Q: Which surface does this antibody Fv cover on the S4 RNA-binding domain of Trichormus variabilis tyrosine--tRNA ligase?

The target is VKLAYLLGATGLCKSTGEGKRKIQEGGVRLDGDRISDADTIFQQPDELQGRVLQVGKNKFVRLVL

The starting Fv is VH: QVQLVQSGAEVKKPGSSVKVSCKASGYGFEELHFSWVRQAPGQGLEYLGYIILVLDGINYNEKFKGRVTITADKSTSTAYMELSSLRSEDTAVYYCARRSIVFIGNRQGEVWGQGTMVTVSS VL: DVVMTQSPLSLPVTLGQPASISCRSSQSLYHSFLGNNLNWFQQRPGQSPRRLIYKASIRDSGVPDRFSGSGSGTDFTLKISRVEAEDVGVYYCMQTLHNPRTFGQGTKLEIK

This is the structural model for those sequences.
């Protein structure tokens, strides 16, 4: 799954497009680590289980697969 | 109102297969986790497995040893559970349930379908 | 498989009195990040199950505050502070940490 798609699917962003833009702006973190590549892909669920996606300073979700 | 609507009751012979559908209405985000649970008459609940749509992640209870197949159609927001090589002990009500994979900010909690009675008799 | 053991299996209670249901797991359900991976469900007669409590202690949306969950690790409790007629049904605990997910045997709550 693409990170930008996941940002839209989780509601952190309104769409995949907003997700891409937020990554490019440097506004996306996974467990506090900034992700700068808008084409980042996760292939296995254990890459995401229990991790916190963050957009900006105030938007957080925890993934419980 | 958000609901899960399951397909109708089925009567099957031993050795055949059944495929139960579970259609969700009111989709907003594609983070859904669909579970399948069954309940034999007068007995408790037994977990069959789940699918996570955004990841195409599937997990099965190994007790069923490849007899259960869980799939989904994202375009119709429908999950499916197929049980093959049916035996009389598979007679049960089959439930689907859905929740978000997002823990913080979970908007709807967990929603259960109405159940589908599957009767396996000779 | 993780065995979930409920006690009691049958629980007759007088209206307005408290009720308490125990659930014990054969393995710890604690995860350092996810917390205690234990849910409670209610199944009223003739109805689908309904989740009451998740993460051992968090009430699901729309669940009355007379229901509370507690416990950690292997020992968990569901409490109803004052039983009402609508609370009749079977209550199940379920663990979500270990594969496969497993339920307790159920506790049938009845009004005396």
């Amino acid at each position: 799954v693409k990170l930008a798609y996941l940002l839209g699917a989780t509601g952190l962003c309104k769409s995949t497009g907003e997700g891409k833009r937020k990554i490019q702006e440097g506004g996306v973190r996974l467990d506090g680590d900034r992700i700068s590549d808008a084409d980042t892909i996760f292939q296995q669920p254990d890459e995401l289980q229990g991790r916190v996606l963050q957009v900006g300073k105030n938007k957080f979700v925890r993934l419980v697969l | 109102q958000v609901q899960l609507v399951q397909s109708g009751a089925e009567v099957k012979k031993p050795g055949s297969s059944v495929k139960v559908s579970c259609k969700a209405s009111g989709y907003g985000f594609e983070e859904l986790h669909f579970s399948w649970v069954r309940q034999a008459p007068g007995q408790g609940l037994e977990y069959l497995g789940y699918i996570i749509l955004v990841l195409d992640g599937i997990n099965y209870n190994e007790k069923f040893k490849g007899r259960v197949t869980i799939t989904a159609d994202k375009s119709t927001s429908t999950a499916y559970m197929e049980l093959s090589s049916l035996r009389s002990e598979d007679t049960a009500v089959y439930y689907c349930a859905r929740r978000s994979i997002v823990f913080i900010g979970n908007r709807q909690g967990e929603v259960w379908g109405q159940g589908t009675m599957v009767t396996v008799s000779s | 498989d993780v065995v979930m053991t409920q006690s009691p299996l049958s629980l007759p209670v007088t209206l307005g009195q408290p009720a308490s249901i125990s659930c014990r797991s054969s393995q710890s359900l604690y995860h350092s990040f996810l917390g205690n991976n234990l849910n409670w469900f209610q199944q009223r007669p003739g109805q689908s199950p309904r989740r009451l409590i998740y993460k051992a202690s968090i009430r699901d949306s729309g669940v009355p505050d007379r229901f509370s969950g507690s416990g950690s690790g292997t020992d968990f409790t569901l409490k109803i502070s004052r039983v009402e007629a609508e609370d009749v049904g079977v209550y199940y605990c379920m663990q979500t940490l270990h594969n496969p997910r497993t339920f307790g045997q159920g506790t049938k709550l009845e009004i005396k």

A: It covers a largely nonpolar patch formed by the first helix, the last strand and the tail, with charged residues nearby. All structures and binding outcomes here are computed rather than measured. H: and L: mark the heavy and light chains, target residues have no prefix, and numbering is sequential along each chain.

Q: What does H:p.Val54Trp do in CDR-H2?

A: It ranks worse than the start. Valine rests against Tyr5 and Leu6 on the helix, whereas tryptophan cannot be placed reliably. Its bulk may be the problem.

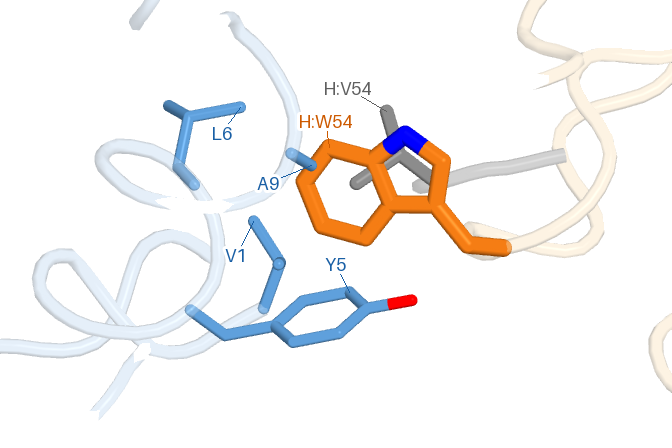
H:p.Val54Trp is overlaid on the earlier pose near Tyr5 and Leu6, with the old side chain gray, the new orange and target residues blue. Only one of the repeated predictions is pictured each time, with dashes for its possible hydrogen bonds; a bond that most other predictions lack is treated as absent in the text.

Q: And L:p.Phe33Arg in CDR-L1?

A: Predicted affinity rises, making this variant the incumbent, the best design so far. Phenylalanine only lies against Gly50. Arginine keeps that contact, reaches Arg51 and hydrogen-bonds to the Gln49 backbone. These additions seem to outweigh the like charge of Arg51 and the loss of H:Ile104's contact with Arg62.

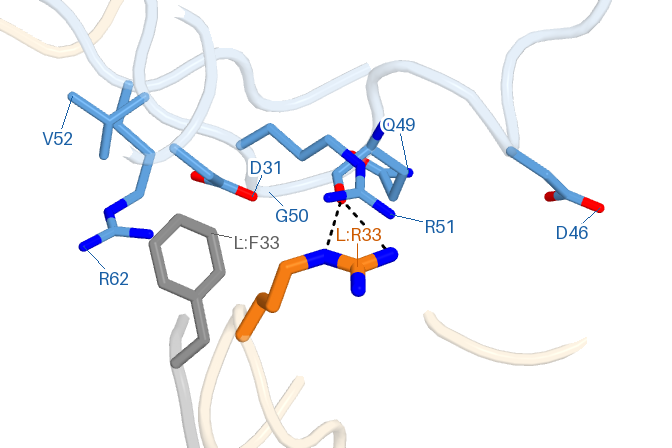
L:p.Phe33Arg is shown with Gln49, Gly50 and Arg51.

Q: How does H:p.Ile52Leu fare in CDR-H2?

A: It brings a predicted loss. Both isomers touch Leu65, but nearby H:Leu55 loses its own contact with that residue. Moving the side-chain branch probably disturbs how they fit together.

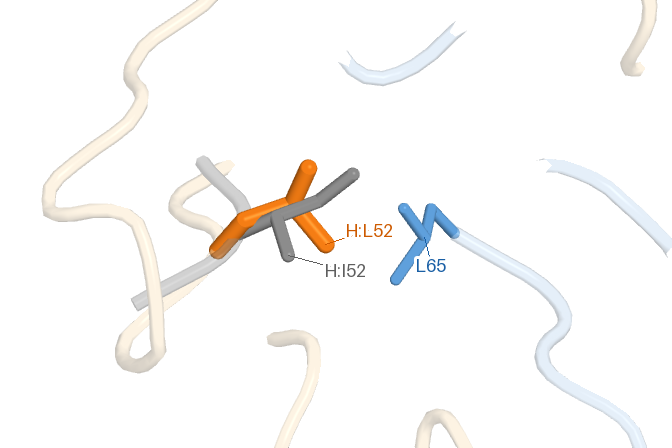
H:p.Ile52Leu is shown beside Leu65.

Q: What about H:p.Arg99Val in CDR-H3?

A: It ranks far worse. In the incumbent, arginine lies against Val64 and hydrogen-bonds to the backbone of Val64 and Leu65. Valine's placement is uncertain, but its short, nonpolar side chain cannot supply those bonds.

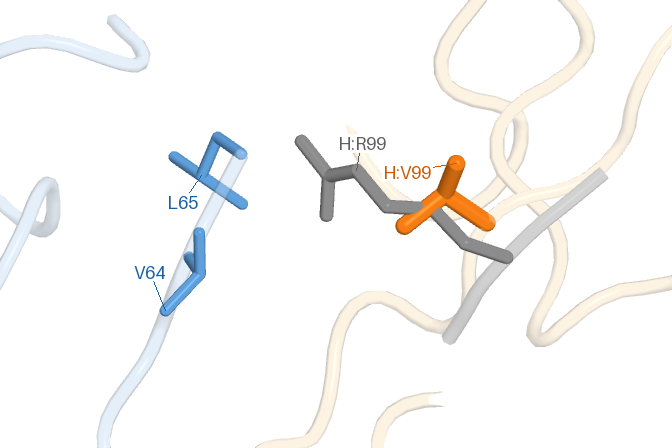
H:p.Arg99Val appears with Val64 and Leu65.

Q: What follows from H:p.Phe103Glu in the same loop?

A: A predicted gain, and the replacement is carried forward. Glutamate preserves phenylalanine's backbone hydrogen bond with Arg62 and its contact with Val64. It also settles against Arg62 and forms a salt bridge, so pairing with that positive charge is the likely benefit.

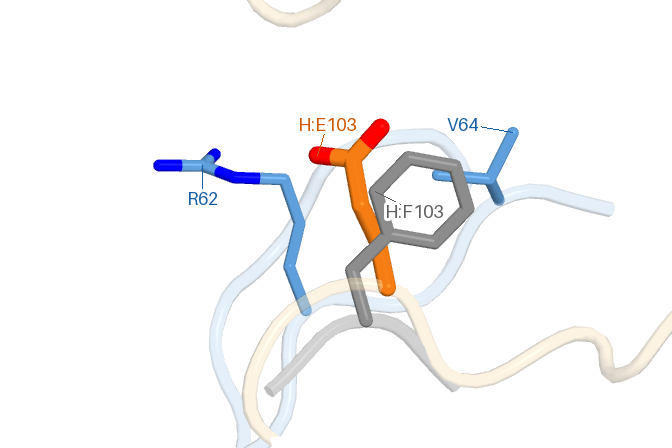
H:p.Phe103Glu is drawn with Arg62 and Val64.

Q: How does L:p.Arg33Lys compare?

A: Predicted affinity falls. Lysine stays against Gly50 and near Arg51, gaining a salt bridge with Asp31 and a backbone hydrogen bond to Arg62, while H:Leu55 picks up Leu48. However, the Gln49 bond and the packing against Arg51 disappear, and these apparently matter more.

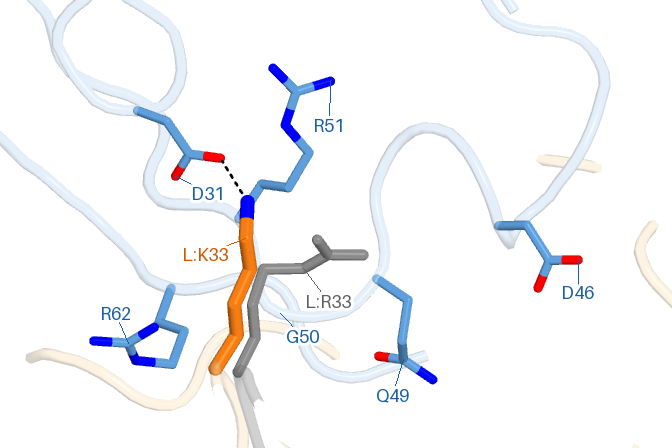
L:p.Arg33Lys appears among Asp31, Gln49, Gly50, Arg51 and Arg62.

Q: And H:p.Ile104Val in CDR-H3?

A: The ranking is essentially unchanged, so isoleucine stays. It only grazes Val61, and valine's fuller contact there brings no evident advantage.

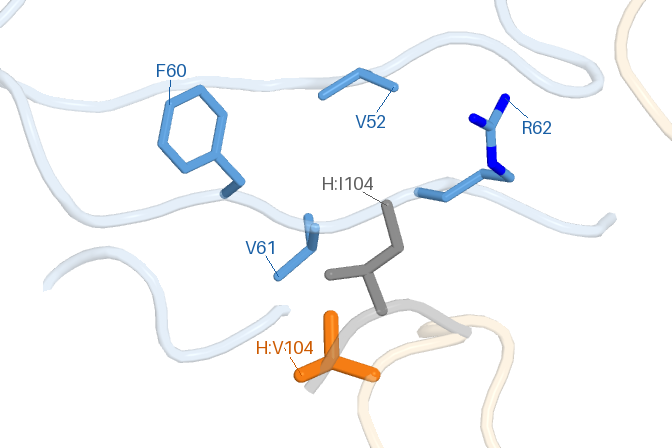
H:p.Ile104Val is shown near Phe60, Val61 and Arg62.

Q: What happens with H:p.Glu31Val in CDR-H1?

A: It ranks better and becomes the incumbent. Glutamate just brushes Ala9 and Thr10, while valine nestles against both, suggesting that this end of the helix suits a small nonpolar group. Elsewhere, L:Arg101 gains a hydrogen bond to the Leu65 backbone, which may contribute, and H:Glu30 loses contact with Tyr5.

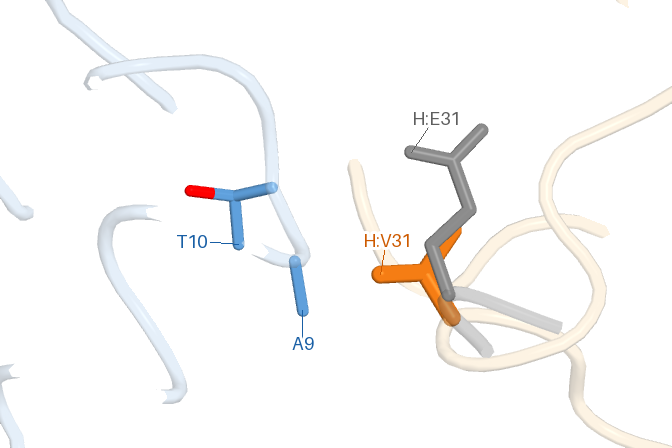
H:p.Glu31Val is drawn beside Ala9 and Thr10.

Q: What does H:p.Val54Met do?

A: It lowers predicted affinity. Methionine meets Tyr5 and Leu6 as valine does, but H:Val31 loses Thr10. A longer side chain may shift how the binder sits on the helix.

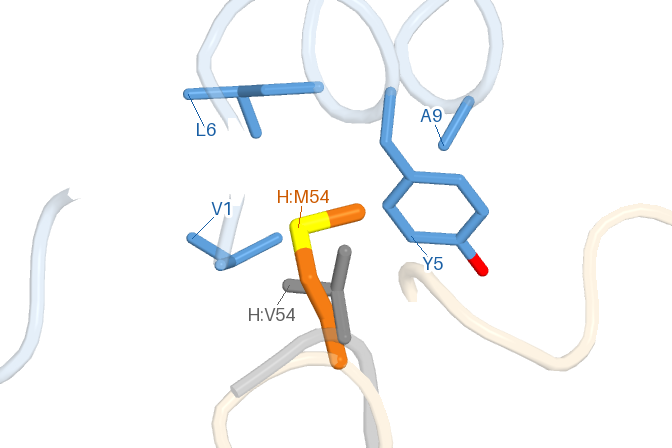
H:p.Val54Met appears with Val1, Tyr5, Leu6 and Ala9.

Q: How about L:p.Leu34Gln in CDR-L1?

A: The predicted loss is large. Leucine spans Gln49, Gly50 and Val64, but polar glutamine keeps only Gln49. L:Arg101 also loses its Leu65 bond, and a new bond from L:Arg33 to the Asp46 backbone evidently cannot compensate.

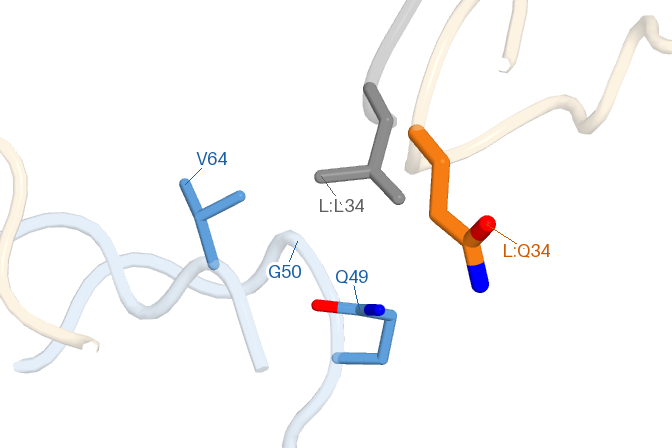
L:p.Leu34Gln is shown with Gln49, Gly50 and Val64.

Q: Where does H:p.Arg99Gly rank?

A: Far worse than the incumbent. Glycine makes no lasting contact with the target, giving up arginine's hold on Val64 and Leu65. As with valine here, the missing hydrogen bonds are a likely cause.

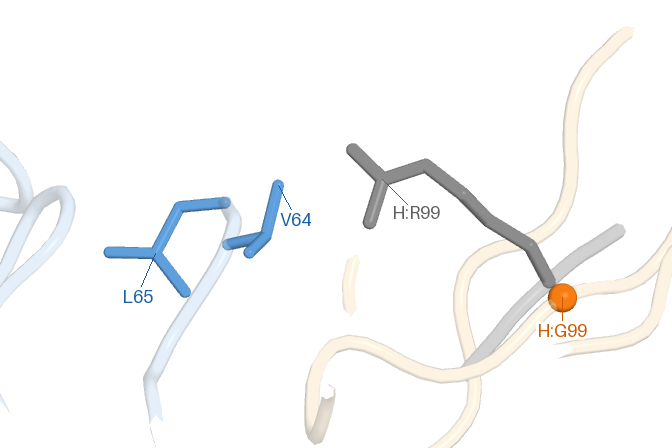
H:p.Arg99Gly is drawn near Val64 and Leu65.

Q: And L:p.Leu34Tyr?

A: Predicted affinity falls. Tyrosine retains Gln49 and Val64 but misses Gly50, although L:Arg33 again gains the Asp46 bond. A flat ring may fit this spot less well than branched leucine.

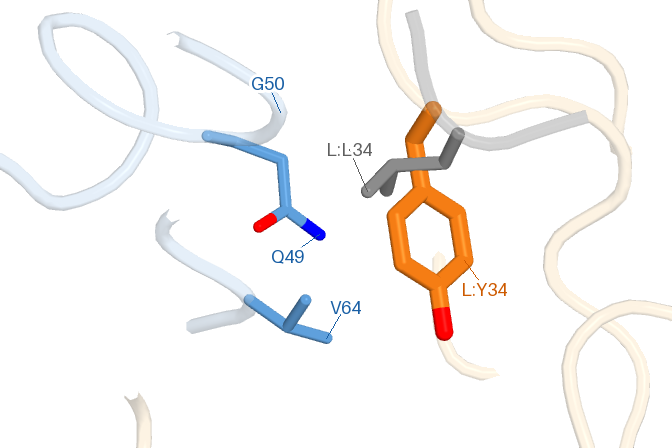
L:p.Leu34Tyr appears beside Gln49, Gly50 and Val64.

Q: What comes of H:p.Val31Tyr?

A: A large predicted loss. Tyrosine still contacts Ala9 and Thr10, so the local contacts don't explain it. L:Arg101 loses its Leu65 bond, hinting that accommodating the ring disturbs the interface farther away.

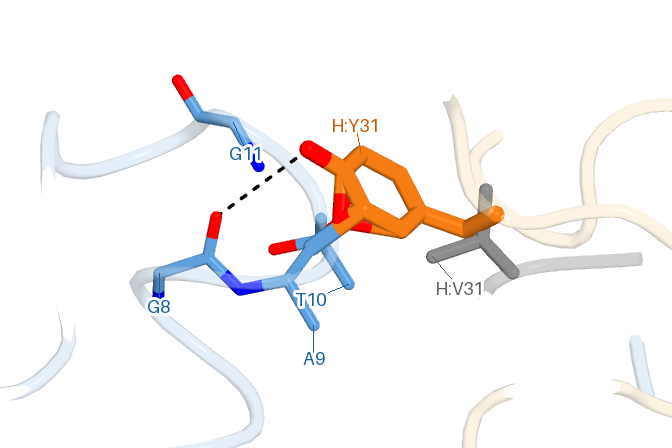
H:p.Val31Tyr is shown with Gly8, Ala9, Thr10 and Gly11.

Q: How does L:p.Lys55Arg fare in CDR-L2?

A: It ranks about level, and lysine stays. Either residue puts a positive charge near Arg62, so any repulsion presumably persists. An added contact between L:His31 and Gln49 makes no clear difference.

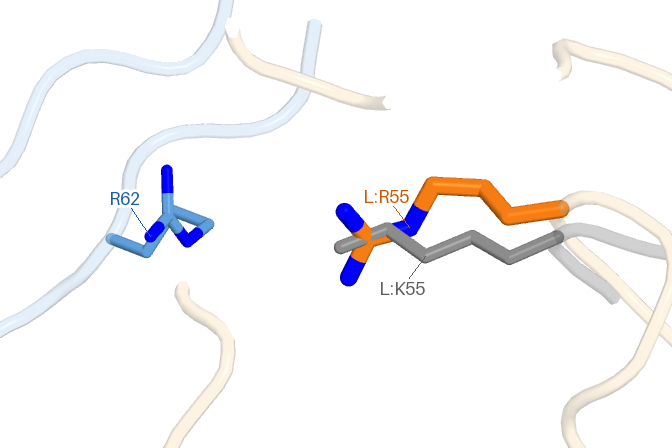
L:p.Lys55Arg is drawn next to Arg62.

Q: What about L:p.Leu34Gly?

A: This variant ranks worse. Leucine's contacts shrink to a faint touch on Gly50, H:Arg99 stops packing against Val64, and L:Arg101 loses its Leu65 bond. In return, H:Gln108 reaches Val64 and L:Arg33 bonds to the Asp46 backbone. That substitute cover for Val64 might explain why glycine costs less than glutamine.

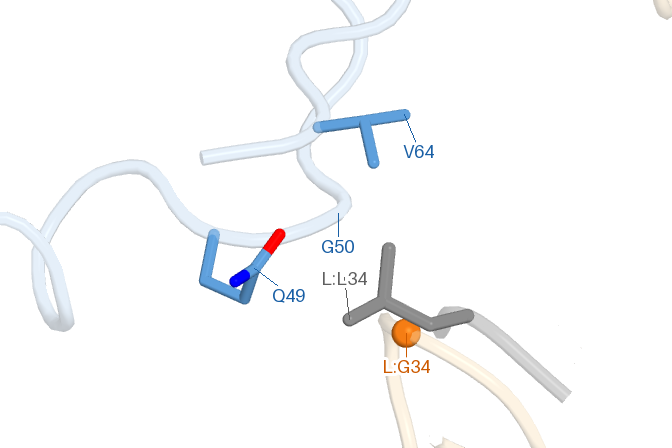
L:p.Leu34Gly appears with Gln49, Gly50 and Val64.

Q: And H:p.Ile104Gln?

A: Predicted affinity holds about steady, and the incumbent stands. Both side chains lie against Val61. Taken with the valine variant, this suggests a tolerant position.

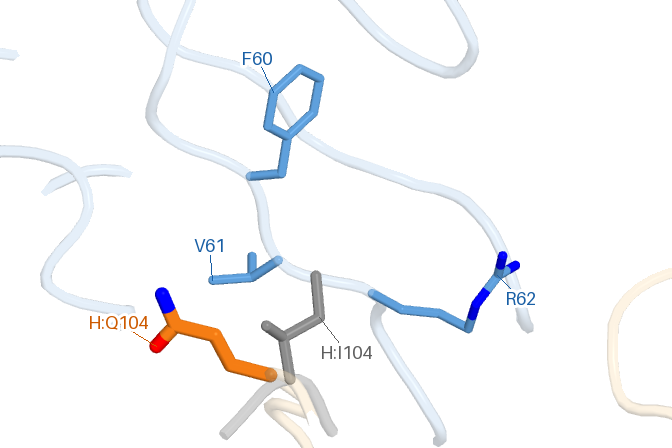
H:p.Ile104Gln is shown beside Phe60, Val61 and Arg62.

Q: Which design ranks best overall?

A: The one carrying H:p.Glu31Val + H:p.Phe103Glu + L:p.Phe33Arg. It ranks far better than the start, and its interface is predicted with moderate confidence.

Its sequence is VH: QVQLVQSGAEVKKPGSSVKVSCKASGYGFEVLHFSWVRQAPGQGLEYLGYIILVLDGINYNEKFKGRVTITADKSTSTAYMELSSLRSEDTAVYYCARRSIVEIGNRQGEVWGQGTMVTVSS VL: DVVMTQSPLSLPVTLGQPASISCRSSQSLYHSRLGNNLNWFQQRPGQSPRRLIYKASIRDSGVPDRFSGSGSGTDFTLKISRVEAEDVGVYYCMQTLHNPRTFGQGTKLEIK

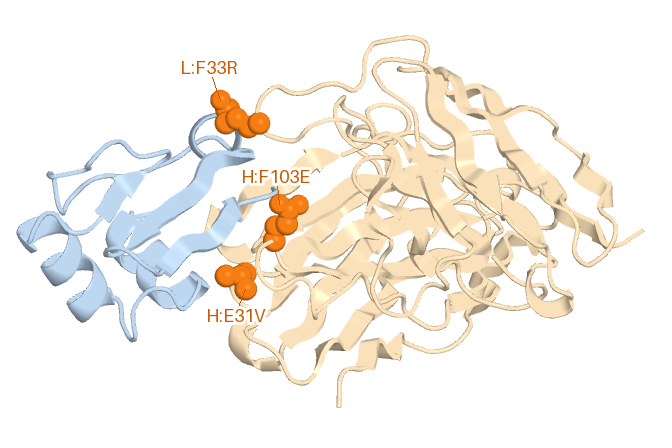
The whole complex shows the target in pale blue and the binder in pale orange, with side chains that differ from the start as orange spheres.

Q: What does this target want from a binder?

A: Along the last strand and tail, the predictions favor hydrogen bonds to the target's backbone. H:Arg99 and L:Arg101 supply them through their side chains, and H:Ile101 and H:Glu103 through their backbones, with the glutamate's charge also matching Arg62. Near Gln49 and Gly50, arginine is preferred at L:33 over phenylalanine or lysine.

Around these bonds, the predictions favor closely fitted aliphatic groups: valines at H:31 and H:54 on the helix, isoleucine at H:52 against Leu65, and leucine at L:34 spanning Gly50 and Val64. H:104 allows some variety. They argue against enlarging either valine, moving the branch at H:52, putting a polar, aromatic or absent side chain at L:34, or giving up H:Arg99.